# Design review: a minibinder against thioredoxin

The target is thioredoxin.

Target sequence: MITELNDANFEQEVIKSDIPVLVDFWAEWCGPCRMLGPIIDKLSDEAEYQGKFKFGKLNVDQNPGMATKYQVMSIPLVLFFKNGEKVDQSLGAVPENAIKEKIAAII

Starting binder sequence: DERREIYRRILEEFRKRVEIFRALKDIASRRGKLSEDTALQLDILLENMEDFIEHAEDSDEDERRMLSIFSRLILRFVALLSQ

Here is the predicted structure of the unmutated complex.
Amino acid sequence: MITELNDANFEQEVIKSDIPVLVDFWAEWCGPCRMLGPIIDKLSDEAEYQGKFKFGKLNVDQNPGMATKYQVMSIPLVLFFKNGEKVDQSLGAVPENAIKEKIAAII
Amino acid sequence: DERREIYRRILEEFRKRVEIFRALKDIASRRGKLSEDTALQLDILLENMEDFIEHAEDSDEDERRMLSIFSRLILRFVALLSQ
Repeated sequence: MITELNDANFEQEVIKSDIPVLVDFWAEWCGPCRMLGPIIDKLSDEAEYQGKFKFGKLNVDQNPGMATKYQVMSIPLVLFFKNGEKVDQSLGAVPENAIKEKIAAII
Repeated sequence: DERREIYRRILEEFRKRVEIFRALKDIASRRGKLSEDTALQLDILLENMEDFIEHAEDSDEDERRMLSIFSRLILRFVALLSQ
């Protein structure tokens, strides 16, 4: 299940999260974002992550505050958070395996 | 009409800027001034600019919103190239 993130809820849903969080930064005009999005959707519903990992998405056009705060330069950009801190990132449209490997390293 | 012509000229200007930026990135790369990570960021950002131009061609995007989004992309490109 995907958490829809915005400038207002980012603190509560990501920074104050009890479990690690993935944040997918995207925009509607971004072609490669449309390739990565379904991969994140699929992973968010997999049983192995339930209760252990949270999946969020943030539209950078609707939420410029967080895009600026995390210096999002190009998209898609996936940031990984643990204990309220950014611990890793993945830039560009990458295969599902690449995302799963980074999740495994954080859990 | 006159507003649609202005819109088309703005997009044409965006396309010209993408080509200039691609050339500048290529020059910086050949001069050994780009880390692998920065080069990847710049390539993806150029793709982002092209995707946005294509989106804007097919939409009734507001001119102010179009300029705002593309200006942010330009500023990010310049910042990355200048570091």

All structures and binding effects described here, however plausible, are computed rather than measured.

## 1. I44T

The I44T mutation is predicted to be detrimental. In helix 2 of the binder, Ile44 lies against the target's Ser74 and Leu91. Threonine reaches only Ser74, which binder Asn48 now touches too. The smaller, more polar side chain probably leaves the target's leucine less well covered. The starting design remains the template, the best design so far and the base for the next mutation.

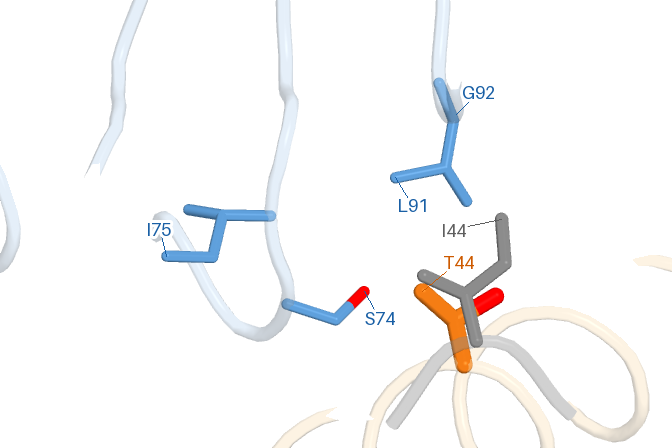
I44T, with the old side chain in gray, the new one in orange, and target residues Ser74, Ile75, Leu91 and Gly92 in blue. Each close-up shows one of several predicted models, with close polar atoms joined by dashes; the text goes by what most predictions agree on, which may be fewer bonds.

## 2. L40M/Q41I

With L40M/Q41I, predicted binding comes out far weaker than for the template. Both original helix 2 residues rest on target Leu91, and Gln41 also hydrogen-bonds to target Ser74. An isoleucine side chain cannot make that bond, but the variant cannot be placed reliably on the target, so the cause remains open.

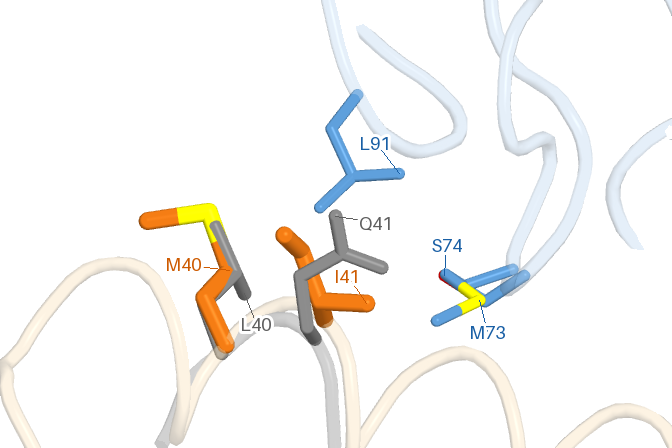
L40M/Q41I laid onto the template's pose, near target Met73, Ser74 and Leu91.

## 3. L45H/R65Q

If the binder carries L45H/R65Q, it is expected to bind about as strongly as the template. Leu45 touches target Ser74, whereas His45 hydrogen-bonds to it and to the backbone of target Met73. In helix 3, Gln65 gives up the arginine's salt bridge to target Asp61. Binder Leu40 also leaves target Leu91, and binder Gln41 trades its bond to Ser74 for a backbone one. Gains and losses may cancel, and neither mutation is kept.

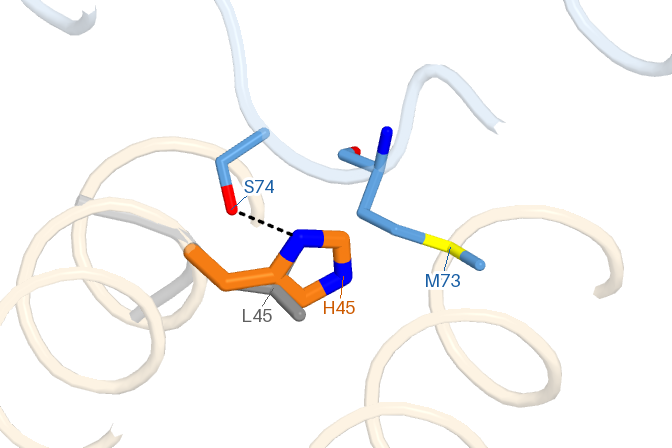
L45H beside target Met73 and Ser74.

## 4. N48M

The computed verdict on N48M is strongly detrimental. Binder Asn48, in helix 2, sits against the target's Trp29 and Ile75 and hydrogen-bonds to the Ile75 backbone. The methionine variant yields no dependable binding geometry. A likely reason is that a backbone polar group covered by an interface needs a partner, which a compact amide supplies and methionine does not.

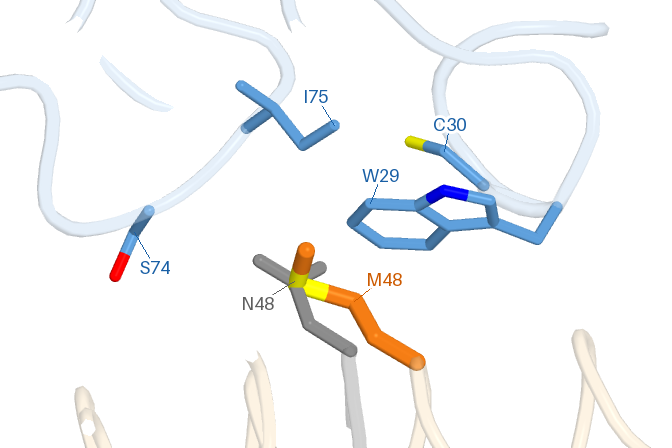
N48M among target Trp29, Cys30, Ser74 and Ile75.

## 5. F52L/H55Y

With F52L/H55Y, modelled binding is stronger than for the template. Both helix 2 positions stay in contact with target Trp29, and Tyr55 also reaches target Glu28, so its larger ring may cover this loop better. Elsewhere, binder Arg76 gains a hydrogen bond to the target's Met73 backbone, binder Arg72 loses its salt bridge to target Asp61, and binder Glu61 approaches the like-charged target Glu28. This design alone cannot divide the credit, and both mutations enter the template.

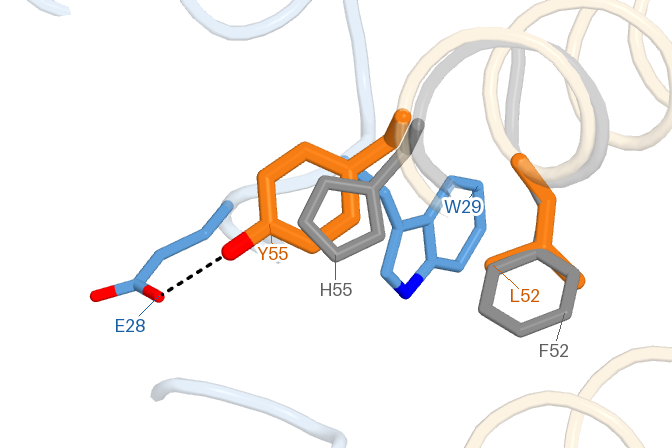
F52L/H55Y beside target Glu28 and Trp29.

## 6. D51P/L52I

Given D51P/L52I, the binder is predicted to bind much less strongly. Binder Asp51 and Leu52 both touch target Trp29, and Asp51 hydrogen-bonds to the backbone of target Gly31. No trustworthy complex emerges for the variant. Proline removes that bonding side chain and tends to disrupt helices, making it the likelier culprit, though the branched isoleucine may contribute.

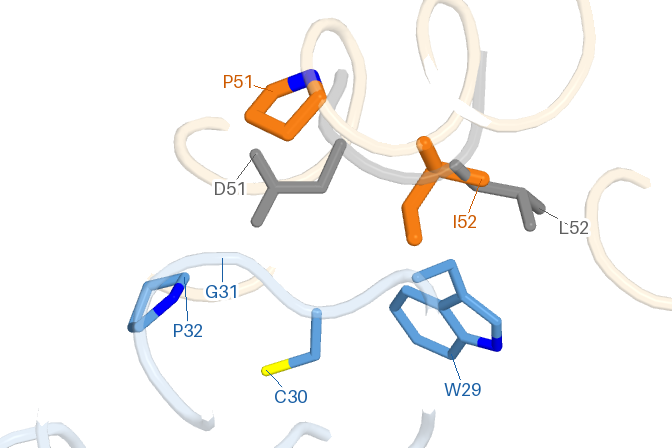
D51P/L52I superimposed on the template's pose, with target Trp29, Cys30, Gly31 and Pro32.

## 7. E47I/L52M

The E47I/L52M variant is computed to make little difference. In helix 2, Ile47 meets target Pro32 as the glutamate does, and Met52 takes over the leucine's contact with target Trp29. The same surfaces stay covered, which may explain the tie, although binder Glu61 is no longer close to target Glu28. The template is unchanged.

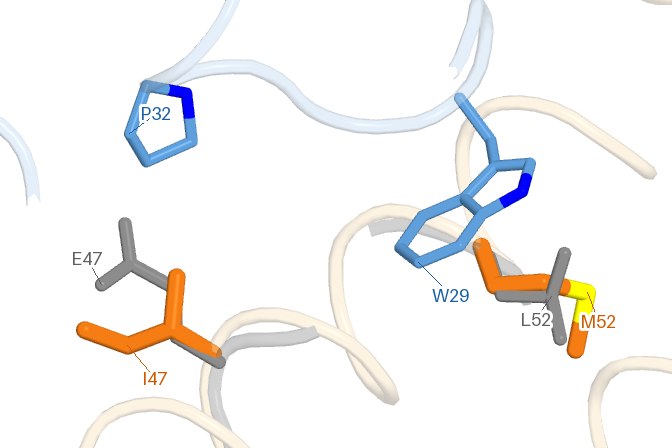
E47I/L52M with target Trp29 and Pro32.

## 8. L40Y

With L40Y, predicted binding comes out about equal to the template's. Binder Tyr40 preserves the leucine's contact with target Leu91 and adds a hydrogen bond to that strand residue's backbone. Such a bond may gain little if it merely replaces one to water. Leu40 stays.

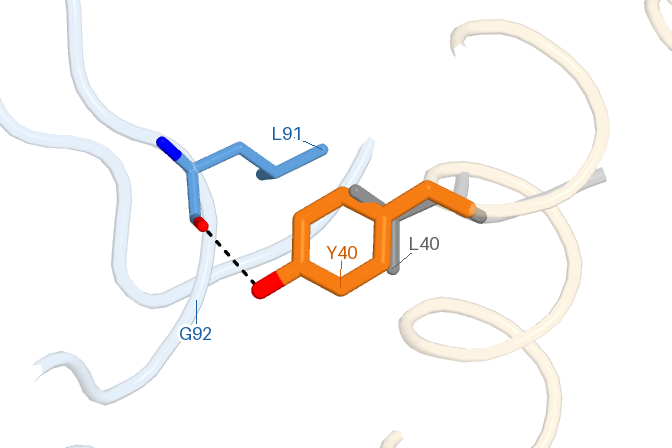
L40Y next to target Leu91 and Gly92.

## 9. Q41H/D51Y

If the template takes Q41H/D51Y, it is expected to bind far less strongly. His41 still touches target Leu91 but lacks the hydrogen bond to target Ser74. Tyr51 lies over the target's Gly31 and Pro32, giving up the Gly31 backbone bond and the Trp29 contact. Binder Glu47 also leaves Pro32, while binder Arg72 regains its bridge to target Asp61. The lost hydrogen bonds plausibly matter, but the two mutations cannot be separated here.

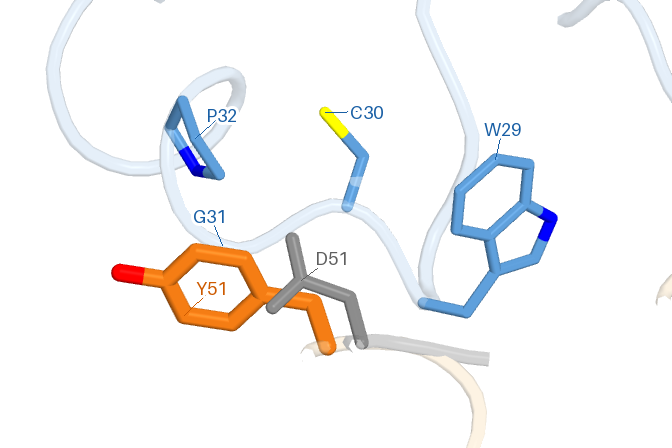
D51Y at target Trp29, Cys30, Gly31 and Pro32.

## 10. D51L/R65N

The prediction for D51L/R65N is strongly unfavorable. Leu51 touches only target Pro32, and Asn65 loses the salt bridge to target Asp61, although binder Arg72 forms one. Binder Arg76 also loses its bond to the target's Met73 backbone. Since design 3 tolerates losing Arg65, albeit alongside another mutation, suspicion falls on position 51. Target Gly31 lies at the start of a helix, where free backbone NH groups typically suit an aspartate.

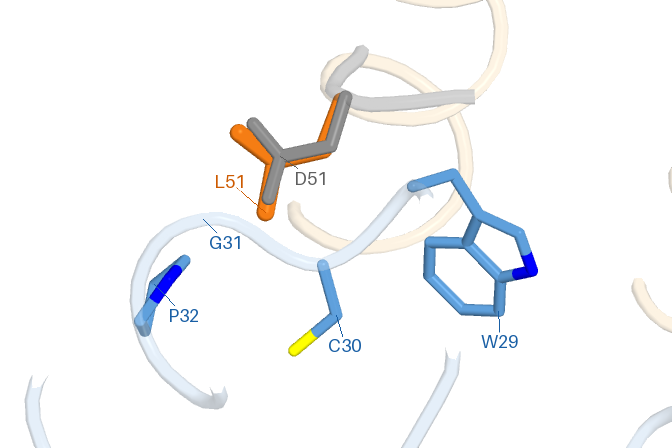
D51L facing target Trp29, Cys30, Gly31 and Pro32.

## 11. R76Y

With R76Y, computed binding is stronger than for the template. In helix 3, Arg76 lies against target Met73 and hydrogen-bonds to the backbones of target Val72 and Met73. Tyrosine retains only the packing. Meanwhile, binder Arg72 recovers its bridge to target Asp61, and binder Gln41 loses its bond to target Ser74. An aromatic ring pairs well with methionine and is less flexible than arginine, which may outweigh the lost bonds. R76Y joins the template.

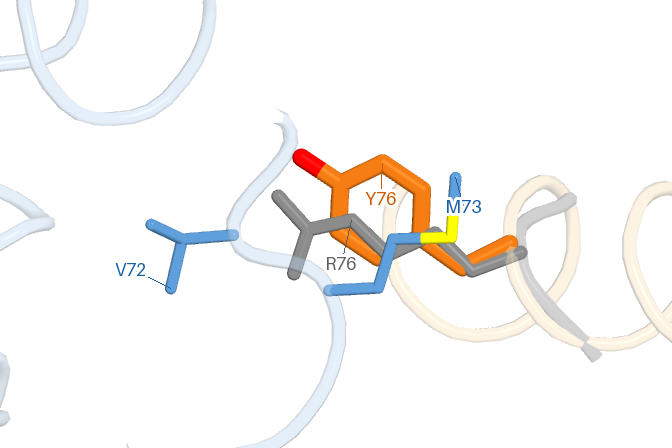
R76Y beside target Val72 and Met73.

## 12. Y76W

Mutated by Y76W, the binder is predicted to bind about as strongly as before. Tryptophan extends from target Met73 onto the neighboring Val72 and Ser74. Binder Ile69 picks up a contact with target Asp61, while binder Leu45 loses Ser74. Either aromatic side chain appears to serve, with no clear return on the extra bulk, so Tyr76 stays.

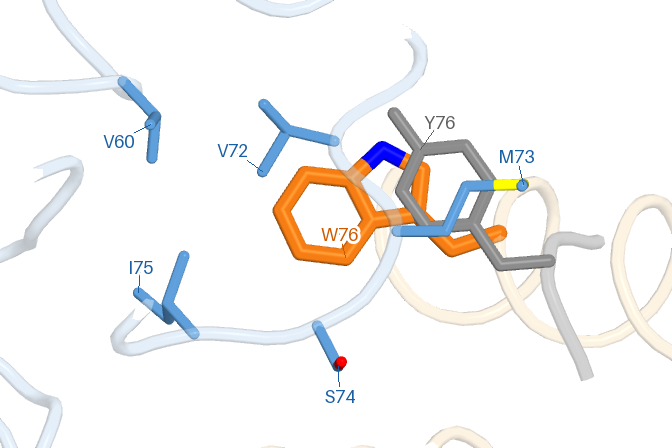
Y76W among target Val60, Val72, Met73, Ser74 and Ile75.

## 13. L52K/Y76R

The modelled effect of L52K/Y76R is severely detrimental. Lys52 still touches target Trp29, Arg76 still touches target Met73, and binder Gln41 regains its bond to target Ser74, so the contacts alone do not explain it. Undoing R76Y probably accounts for part of the loss, and placing a charge against the tryptophan may add a cost in shedding water.

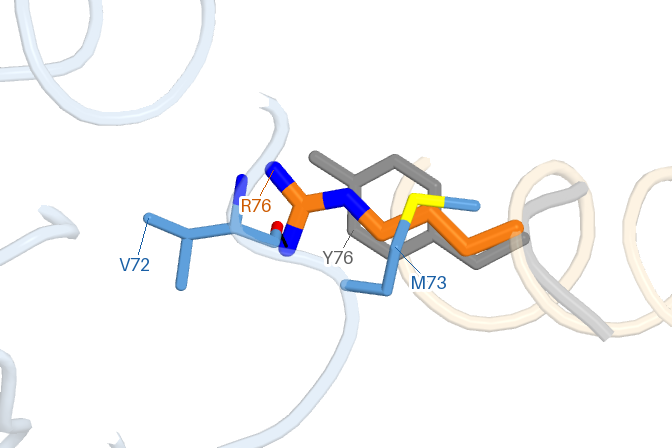
Y76R next to target Val72 and Met73.

## 14. L45I/L80W

With L45I/L80W, predicted binding falls far below the template's. Binder Leu45 rests on target Ser74 and binder Leu80, in helix 3, on target Met73. Ile45 only grazes those two residues, and Trp80 finds no lasting contact. Binder Tyr76 gains target Trp29, but binder Ile69 loses it and binder Tyr55 leaves target Glu28. Both replacements are hydrophobic, so shape seems to be the problem at one or both sites.

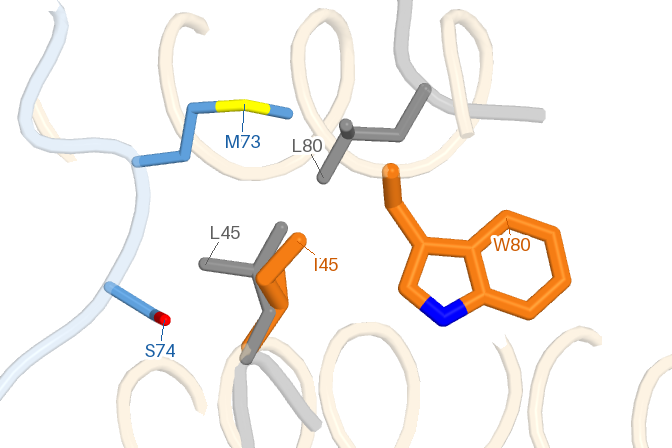
L45I/L80W around target Met73 and Ser74.

## 15. Y76I/L80M

If Y76I/L80M is introduced, the binder is expected to bind less strongly. The template's Tyr76 and Leu80 both lie against target Met73. Ile76 hardly reaches it, and Met80 has no stable contact with the target. Uncovering the target's methionine is the likely cost, and either mutation could be responsible.

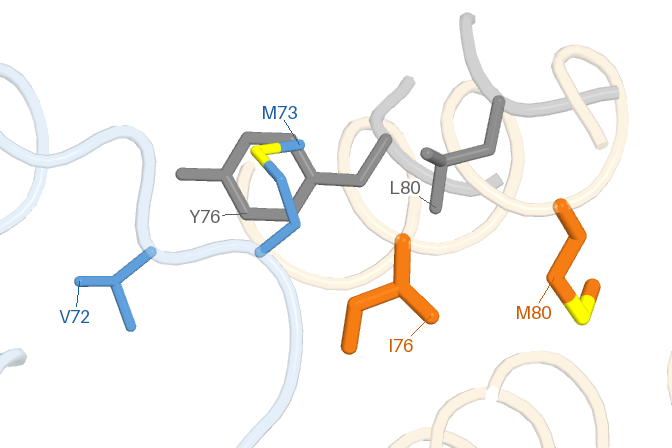
Y76I/L80M near target Val72 and Met73.

## 16. Y55W/I69W

The Y55W/I69W variant is predicted to be highly detrimental. Trp55 keeps the tyrosine's contacts with target Glu28 and Trp29. In helix 3, Ile69 touches that same Trp29, while Trp69 also reaches target Val60 and Asp61 and hydrogen-bonds to the latter. Binder Arg72, however, loses its bridge to Asp61. Crowding by the bulky rings is possible, but the contacts do not clearly explain so large a loss.

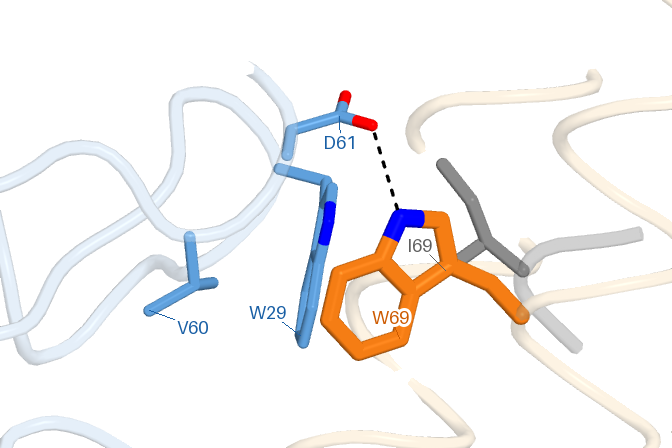
I69W with target Trp29, Val60 and Asp61.

## 17. N48Y/Y55L

With N48Y/Y55L, modelled binding comes out much weaker than for the template, and the binder's placement is uncertain. The mutations remove both the amide that bonds to the target's Ile75 backbone and the ring that covers target Glu28 and Trp29. The result agrees with design 4 in suggesting that position 48 resists larger side chains, though Y55L may also hurt.

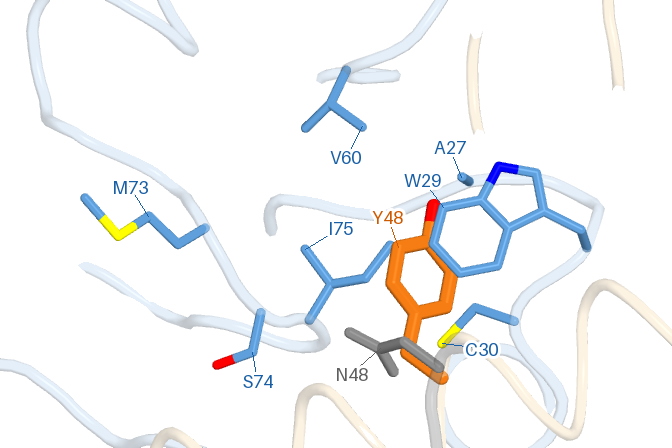
N48Y laid onto the template's pose, with nearby target residues including Trp29, Ser74 and Ile75.

## 18. Y55H

If Y55H restores the starting histidine, the binder is predicted to bind far less strongly. His55 holds target Trp29 but no longer reaches target Glu28. Farther away, binder Leu40, Arg72 and Leu80 lose target Leu91, Asp61 and Met73, respectively. This single mutation isolates the value of Tyr55 in the current template and suggests that it drives the gain in design 5, perhaps by steadying the whole binder.

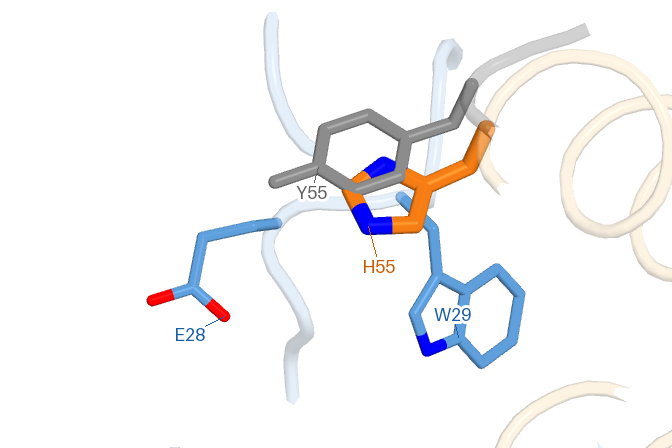
Y55H beside target Glu28 and Trp29.

## 19. I44E

The computed verdict on I44E is detrimental. Glu44 keeps the isoleucine's contact with target Leu91 but loses target Ser74, which binder Asn48 now touches. Threonine in design 1 loses the other half of that pair. Together they suggest that this site prefers a nonpolar side chain able to span both residues.

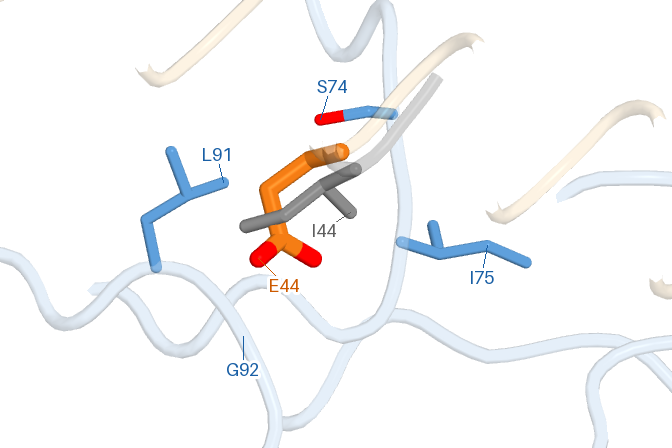
I44E among target Ser74, Ile75, Leu91 and Gly92.

## The final design and what thioredoxin wants

The best design is design 11, which carries F52L/H55Y/R76Y. It is predicted to bind far better than the starting binder, and its interface is modelled with confidence.

Final sequence: DERREIYRRILEEFRKRVEIFRALKDIASRRGKLSEDTALQLDILLENMEDLIEYAEDSDEDERRMLSIFSRLILYFVALLSQ

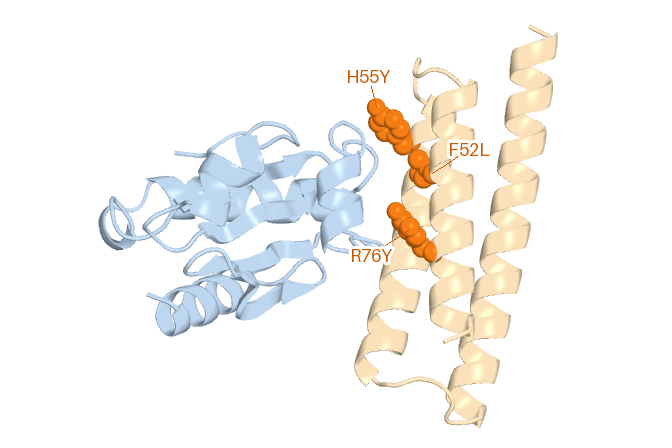
The final complex, with thioredoxin in pale blue, the binder in pale orange and the F52L/H55Y/R76Y side chains as orange spheres.

The predictions favor a binder that covers the target's Trp29, Met73 and Leu91 with well-fitted, largely nonpolar side chains. Around Trp29 sit binder Leu52, Tyr55, Ile69 and Leu73, with the clearest evidence for tyrosine at 55, which also reaches target Glu28. Met73 is best served by an aromatic residue at binder position 76, tyrosine or tryptophan, alongside Leu80. Leu91 favors isoleucine at binder position 44, while position 40 accepts leucine or tyrosine.

They also favor keeping short polar side chains that bond to the target's backbone: binder Asn48 to Ile75 and, on the evidence of paired mutations only, binder Asp51 to Gly31. Binder Arg65 and Arg72 form salt bridges with target Asp61, though neither bridge appears indispensable alone.

The predictions argue against threonine or glutamate at binder position 44, larger residues at 48 and histidine at 55. Replacing Asp51, placing lysine at 52, and the pairs L40M/Q41I, L45I/L80W, Y76I/L80M and Y55W/I69W also look unfavorable, although the individual mutations are not isolated. Added contacts or hydrogen bonds do not by themselves improve predicted binding; fit to these few target residues seems to count for more.